How does an antibody hold on to a helical surface where carboxylates, which give up water reluctantly, sit beside small hydroxyls and greasy side chains? That is the problem posed by this site on a Fido domain-containing protein from Vibrio.

Here is the target: MISLSIDDVVTIHDSILETERGAAGYHGDDRLGGALGRIDNQIQYNGLDDVFDIAAWYVEAIAMGHCFADANKRTALASALTFLEWNDISIEEDERLASVVEDLVKRNIDRNDLADVFSSLSIL

And here is the starting antibody Fv: VH: QVQLVQSGAEVKKPGASVKVSCKASGYSITIYAMNWMRQAPGQGLEWMGWIFPLVDQSKYADKFQGRVTFTLDTSISTAYMELSRLRSDDTAVYYCARFQFNSLSLDYWGQGTLVTVSS VL: DVVMTQSPLSLPVTLGQPASISCRSSQSAEFKPGITALHWYLQKPGQSPQLLIYKASNRFSGVPDRFSGSGSGTDFTLKISRVEAEDVGVYYCMQFSNLSPTFGQGTKLEIK

A model of the two together, with the target as the first chain:
């Protein structure tokens, strides 16, 4: 299983800002490093091994962790889809998936619901 | 607490249509597929199809293709199944059930709606 | 269409004794390698079906540990280690390996 690094997430974020409007800014490795470190600990020590659950953990951590000045939700989604792609799961990004991430941030759905969405899109 | 509550029993004449509702609570109906099954008296379960709002797709069992339509009203968290050109052998209990993609199973079912088709 | 065949169709059991129900599919119930989309449901008298076992062997929430499932490929078994009065009803296997689920005919379990 291939995991995301800090550099992977920052690269994805910077790519998004090259093609879309938004304020540049990164709140430092402490926030993002902490978030990714918690996910790595869940994988290594607490039995987190389902790629869809892990992808949902990435979205929650990045979108709700305020790691960047802007584009946190889009960075979160792109990072999760990149993780899934590296683990042989291809899901095309679309506007409905962006709306689901918005619902997660608004707490209308939870992380397990998002994992289920990723799973559903992988089989359709 | 996921719950699916269906509309009440209906009596129809051959050639009519019926529309059964399934109101969901405890989860978002937009991100899960809703399946429809039926069970004729004393018989087993028969799958009719599913609707998956997230990807704007529906699938109908071949037997029902052209007679059944699935719709949603997301503003009231309600799924609908409409079956047209009813015949006496459409007499059955109709069920909605949520598909859980993690388990690949139908994890929660409505209470069923009896539809009786008689002359 | 994947045809699901249950055996037996009628299962009278003495209270407290074990019960076993077989389900055979006409083609593999694997959704993908290592992932089996074969499930067991109980329909108690006058009720809607309720999920017991998913993915061949996983008990659904609230299901007693006297229920167990096993099997792979095309042959599957549901076991009840000690039948209780509340276990009466019709048991169905179902496959969802190809996005078009099909059910077995049902096995009616009764206390004799």
């Amino acid at each position: 299983m291939i995991s995301l690094s800090i550099d992977d997430v920052v690269t994805i974020h910077d790519s998004i800002l090259e093609t879309e409007r938004g304020a540049a800014g990164y709140h430092g490795d402490d926030r993002l490093g902490g978030a990714l470190g918690r996910i790595d600990n869940q994988i290594q020590y607490n039995g987190l091994d389902d790629v869809f659950d892990i992808a949902a953990w990435y979205v929650e951590a990045i979108a709700m962790g305020h790691c960047f000045a802007d584009a946190n939700k889009r960075t979160a989604l792109a990072s999760a889809l990149t993780f899934l792609e590296w683990n042989d799961i291809s899901i095309e990004e679309d506007e409905r998936l962006a709306s689901v991430v918005e619902d997660l941030v608004k707490r209308n759905i939870d992380r397990n619901d998002l994992a289920d969405v990723f799973s559903s899109l992988s089989i359709l | 607490q996921v719950q699916l509550v269906q509309s009440g029993a209906e009596v129809k004449k051959p050639g009519a249509s019926v529309k059964v509702s399934c109101k969901a609570s405890g989860y978002s109906i937009t991100i899960y597929a809703m399946n429809w099954m039926r069970q004729a008296p004393g018989q087993g379960l028969e799958w009719m199809g599913w609707i998956f709002p997230l990807v704007d797709q529906s699938k109908y069992a071949d037997k029902f293709q052209g007679r059944v339509t699935f719709t949603l009203d997301t503003s009231i968290s309600t799924a609908y199944m409409e079956l047209s050109r009813l015949r006496s052998d459409d007499t059955a209990v109709y069920y909605c059930a949520r598909f859980q993609f993690n388990s690949l199973s139908l994890d929660y079912w409505g209470q069923g709606t009896l539809v009786t088709v008689s002359s | 269409d994947v045809v699901m065949t249950q055996s037996p169709l009628s299962l009278p059991v003495t209270l407290g004794q074990p019960a076993s129900i077989s389900c055979r599919s006409s083609q593999s119930a694997e959704f993908k390698p290592g992932i089996t989309a074969l499930h067991w449901y109980l329909q108690k008298p006058g009720q809607s079906p309720q999920l017991l076992i998913y993915k061949a062997s996983n008990r659904f929430s609230g299901v007693p540990d006297r229920f167990s499932g096993s099997g792979s490929g095309t042959d599957f078994t549901l076991k009840i280690s000690r039948v209780e009065a509340e276990d009466v009803g019709v048991y169905y296997c179902m496959q969802f390996s190809n996005l078009s689920p099909t059910f077995g005919q049902g096995t009616k379990l009764e206390i004799k």

All the structures and outcomes come from computer prediction, and none from an assay. Antibody residues carry HC or LC for heavy or light chain, and unprefixed residues are the target's. Numbering runs sequentially along each chain.

At the start, HC Y32 hydrogen-bonds to D113 and D116, and HC Q100 to D116. Around them, HC I31, HC F52, HC L54, HC V55, HC F101 and LC F31 cover mostly nonpolar residues between I109 and L124.

We begin in CDR-H1 with HC Y32F, which is predicted to impair binding severely. Only a hydroxyl is removed, yet the model can no longer place the antibody reliably. Phenylalanine's ring cannot supply the hydrogen bonds to D113 and D116, which suggests that these aspartates need a polar partner here. We keep the tyrosine.

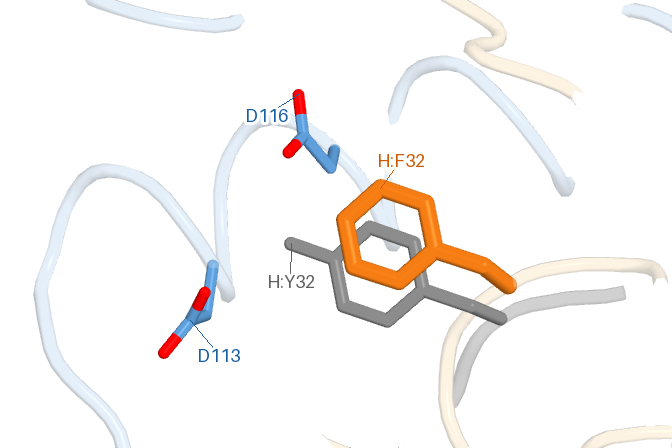
HC Y32F beside D113 and D116, with the old side chain gray, the new one orange and target residues blue. In every panel, a dashed line is a polar contact in that particular model; a bond that most other predictions lack is treated as absent in the text.

In CDR-H3, HC Q100K gives a large predicted gain. The glutamine's hydrogen bond to D116 becomes a salt bridge, and pairing that negative charge is the likely benefit. The neighbors adjust too: HC F101 gains a backbone hydrogen bond to D116, while HC Y32 loses its own bond there. This becomes the best design so far.

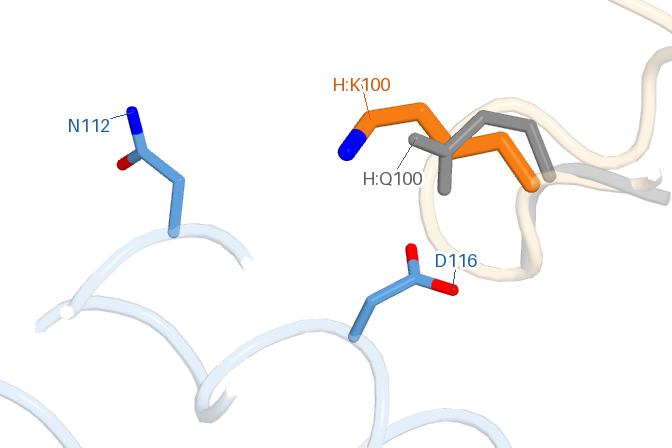
HC Q100K with target N112 and D116.

On that background, HC S28T, HC F52H, HC K100R and HC F101T together leave predicted affinity about the same. Arginine preserves the salt bridge, and HC T28 stays peripheral. HC H52 and HC T101 both hydrogen-bond to S120, perhaps making up for lost nonpolar surface. None of these edits is kept.

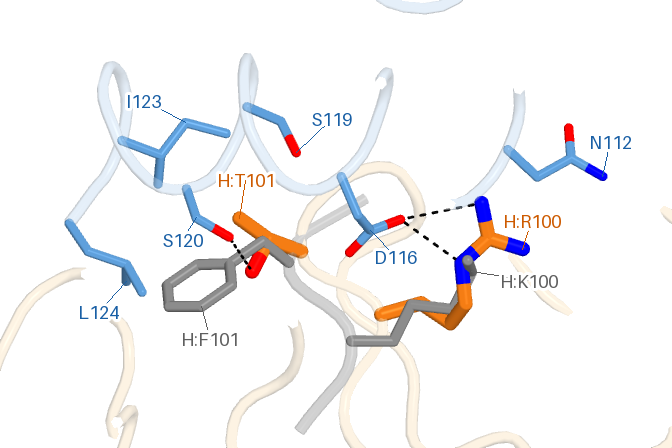
HC F101T and HC K100R near D116, S119, S120 and I123.

With HC N102P, predicted affinity falls steeply. The asparagine's backbone hydrogen-bonds to D116, whereas the proline design has no dependable pose. Proline lacks an amide hydrogen and restricts the backbone, so it plausibly breaks that bond or distorts CDR-H3. The edit is dropped.

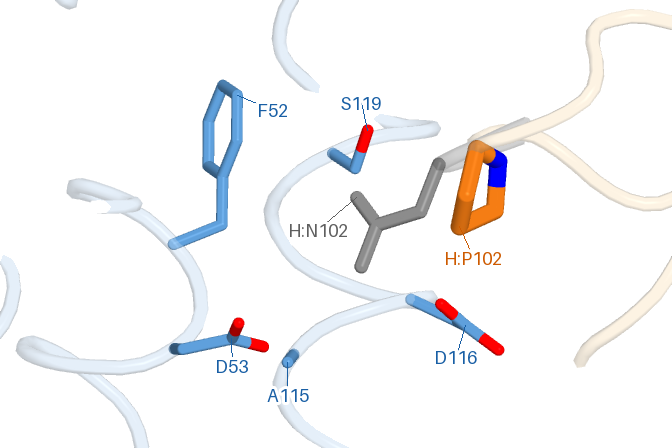
HC N102P near A115, D116 and S119.

Next door, HC F101W is expected to enhance affinity. Tryptophan retains phenylalanine's backbone bond to D116 and its contacts with S119, S120 and L124, and also lies against D116 and I123. The larger ring probably covers the helix more fully. HC N102 meanwhile gains a hydrogen bond to D50. We carry the tryptophan forward with the lysine.

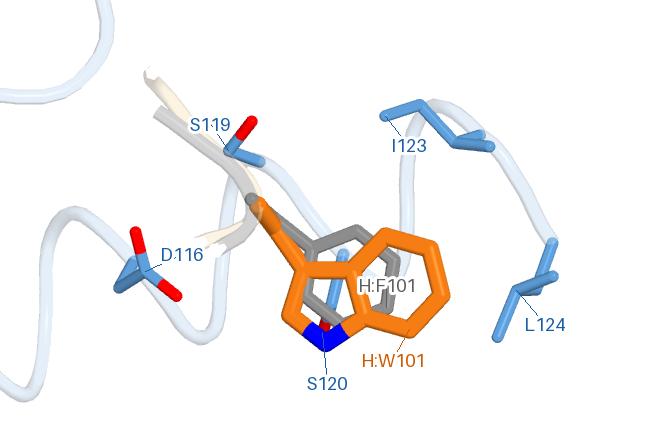
HC F101W with D116, S119, S120, I123 and L124.

Combining HC Y32R, HC K100Q, HC N102R and LC P101I makes little difference to predicted binding. The lysine's salt bridge disappears, but HC R32 now pairs with D113 and D116, and HC R102 with D53 and D116. LC I101 makes no lasting contact. Positive charge can apparently reach these aspartates from other positions, though the best design so far stands.

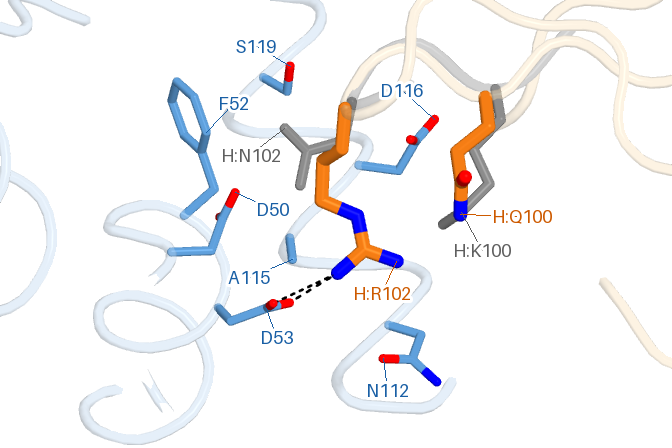
HC N102R and HC K100Q among D50, D53, A115 and D116.

Over in CDR-H2, HC V55E is expected to hurt. Valine rests against L124; glutamate keeps that contact, reaches L121 and forms a salt bridge with R96, while HC I31 loses touch with I109. The contacts alone do not explain the loss. Perhaps stripping water from a carboxylate beside leucines costs more than the bridge returns. Valine stays.

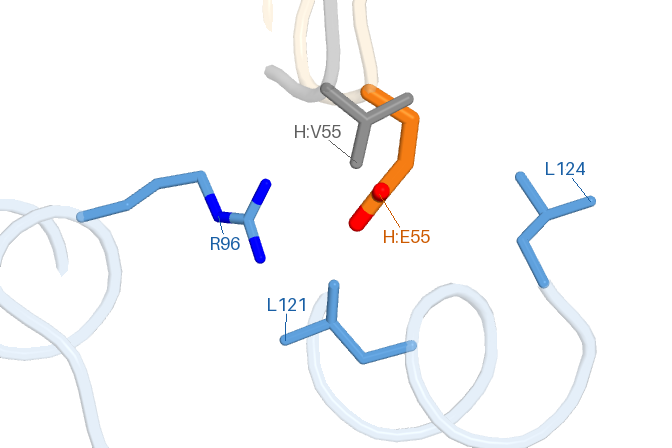
HC V55E beside R96, L121 and L124.

Now take HC S28L, HC F52T, HC F99G and HC N102W: a large predicted loss. The antibody shifts, and none of the new residues holds a steady contact. Gone are the HC F52 ring against S120 and L124, the HC N102 bonds to D50 and D116, and even the salt bridge from unedited HC K100. We cannot single out one cause, and the set is discarded.

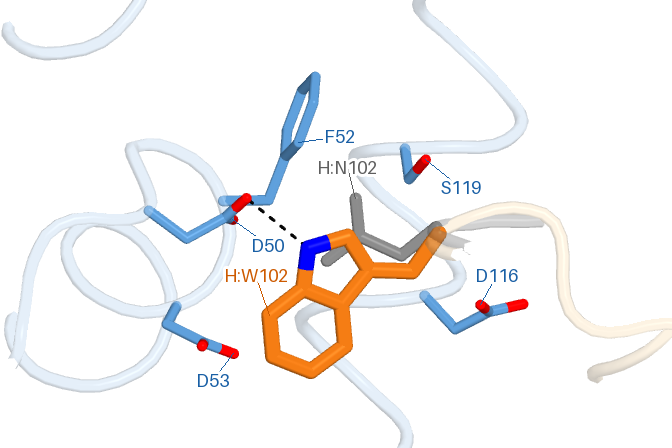
HC N102W with D50, D53, D116 and S119.

A design with HC Y32D, HC F52H, HC L54K and HC F99S is expected to reduce affinity greatly. No reliable complex emerges, so we reason from the old contacts. Aspartate would face D113 and D116, while lysine would replace a leucine lying against V117 and L121, close to R96. Like charges could repel in both places. These edits are left behind.

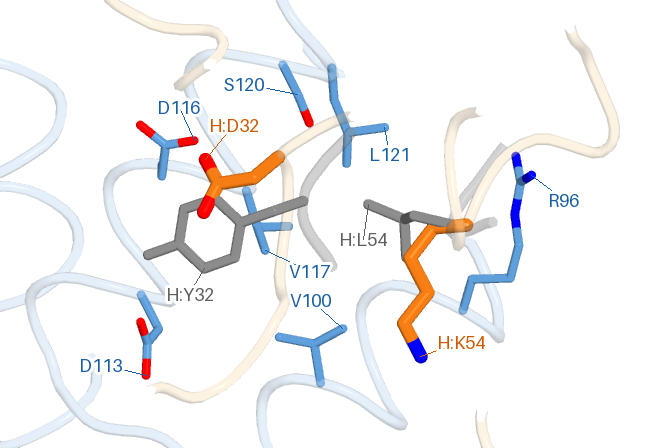
HC L54K and HC Y32D laid onto the earlier design's pose, near R96, D113, D116 and V117.

Together, HC S28A, HC N102Q, LC K32E and LC P101I are predicted to improve binding. Glutamine, one methylene longer than asparagine, keeps the D50 hydrogen bond and the backbone bond to D116, adds a bond to D53 and settles against A115. HC A28 only grazes I109, and neither edited LC residue steadily touches the target, though LC L99 now meets L124. Glutamine's reach is a plausible explanation, but no design isolates it. All four edits enter the best design so far.

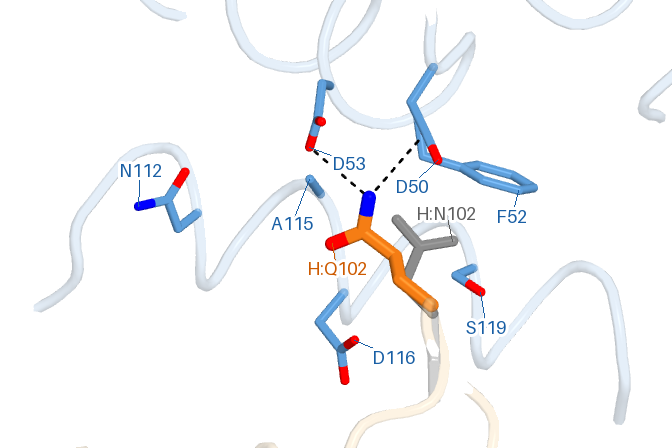
HC N102Q among D50, D53, A115 and D116.

From there, HC I31L, HC Y32W, HC K100D and HC W101L bring a steep predicted loss. The pose becomes uncertain. Aspartate puts a negative charge where lysine paired with D116, a likely source of repulsion, but the tyrosine hydroxyl and the broad HC W101 ring vanish at the same time. We keep none of them.

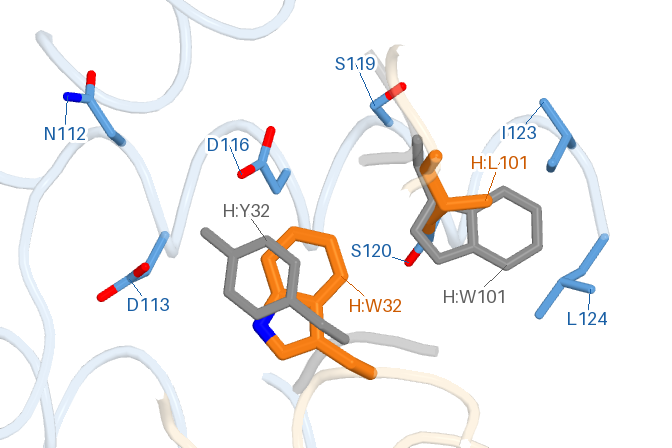
HC W101L and HC Y32W with D113, D116, S120 and I123.

With HC Y32Q, HC W101H, LC F31L and LC L99W, predicted affinity falls sharply. The original residues bond to D113 and enclose I123 and L124; their replacements yield no trustworthy arrangement. Glutamine may fall short of D113, and the other size changes may spoil the nonpolar fit. The best design so far is unchanged.

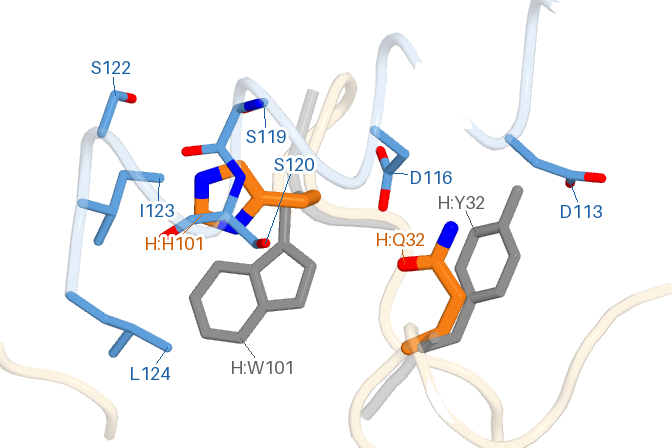
HC W101H and HC Y32Q overlaid on the earlier design's pose, with D113, D116, I123 and L124.

The combination of HC A28Y, HC I31K, HC L54K and HC W101I is expected to hurt badly. The model cannot settle on a placement. Both HC I31 and HC L54 lean on V117, so lysines there would bring charge against hydrocarbon, while isoleucine would cover less helix than tryptophan. Either could contribute, and the design is set aside.

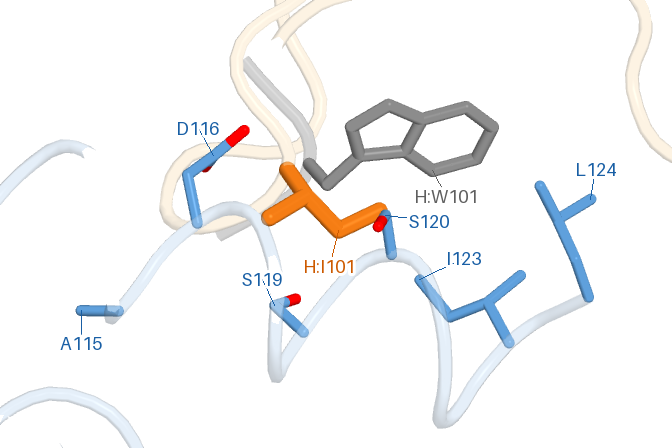
HC W101I placed on the earlier design's pose, beside D116, S119, S120 and I123.

Introducing HC L54E, HC F99N, HC L104W and LC F31M is predicted to impair binding heavily. With no credible pose, the cause stays open. Glutamate may suit V117 poorly, methionine replaces the ring against I123, and tryptophan may crowd a spot where leucine only brushes that same residue. Nothing carries forward.

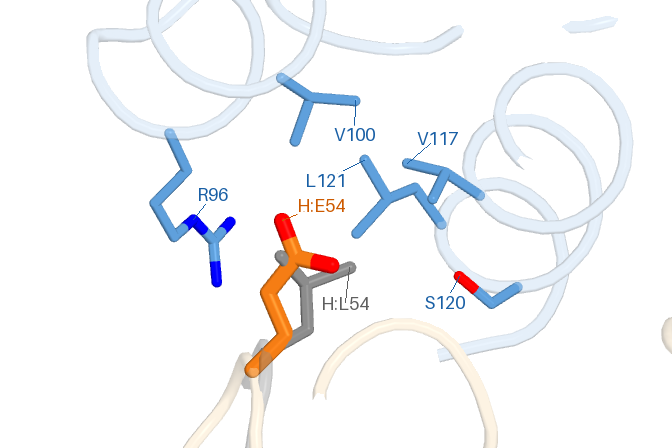
HC L54E superimposed on the earlier design's pose, near R96, V117 and L121.

HC V55E, HC W101L, HC Q102D and LC F31L together are expected to reduce affinity drastically. Again the binding geometry is unresolved. HC V55E is already a predicted loss alone, and aspartate would face D50 and D53, the carboxylates that glutamine bonds to. Removing both rings from I123 may add to the damage. These edits are rejected.

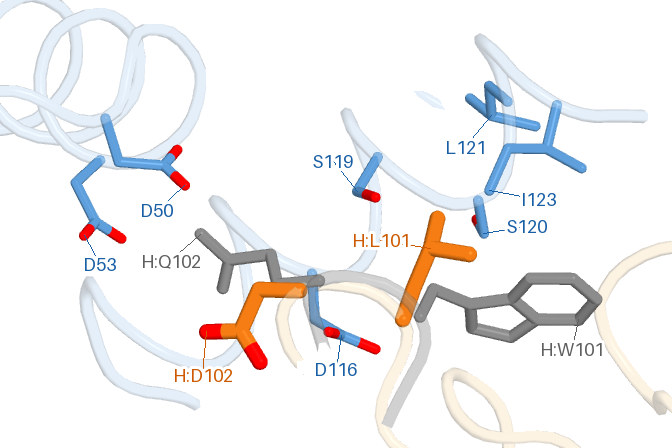
HC W101L and HC Q102D laid onto the earlier design's pose, with D50, D53, D116 and I123.

The best design overall therefore carries HC S28A, HC Q100K, HC F101W, HC N102Q, LC K32E and LC P101I. It shows a large predicted gain over the start, and its interface is modelled with confidence.

Here is its sequence: VH: QVQLVQSGAEVKKPGASVKVSCKASGYAITIYAMNWMRQAPGQGLEWMGWIFPLVDQSKYADKFQGRVTFTLDTSISTAYMELSRLRSDDTAVYYCARFKWQSLSLDYWGQGTLVTVSS VL: DVVMTQSPLSLPVTLGQPASISCRSSQSAEFEPGITALHWYLQKPGQSPQLLIYKASNRFSGVPDRFSGSGSGTDFTLKISRVEAEDVGVYYCMQFSNLSITFGQGTKLEIK

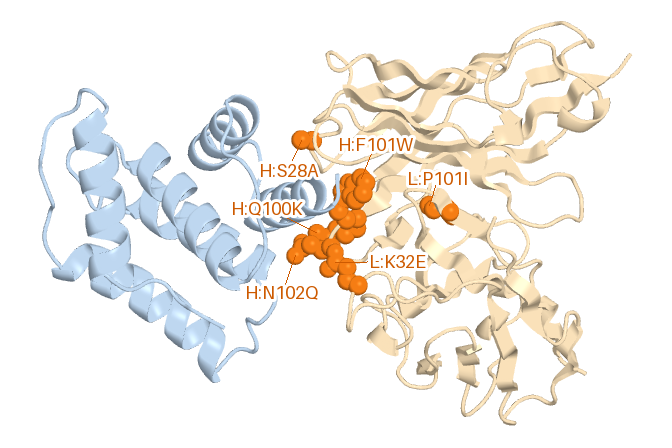
The whole final complex, with the target pale blue, the binder pale orange and side chains that differ from the start as orange spheres.

So what does this target want? The predictions favor hydrogen-bond donors and positive charge facing its aspartates: HC Y32 for D113, HC K100 for D116 and, less certainly, HC Q102 for D50 and D53. Arginine is tolerated at each of these positions within combined edits. They also favor a CDR-H3 backbone free to bond to D116, and the broad ring of HC W101 across the helix, although threonine matches phenylalanine there in one combination.

Around that center, the predictions favor nonpolar cover: HC I31 and HC L54 on V117, LC F31 on I123, and HC F52, HC V55 and LC L99 on L124. They argue against phenylalanine at HC 32, proline at HC 102 and glutamate at HC 55, despite its salt bridge. More tentatively, since those edits come in groups, they warn against acids facing the aspartates and charges placed against V117.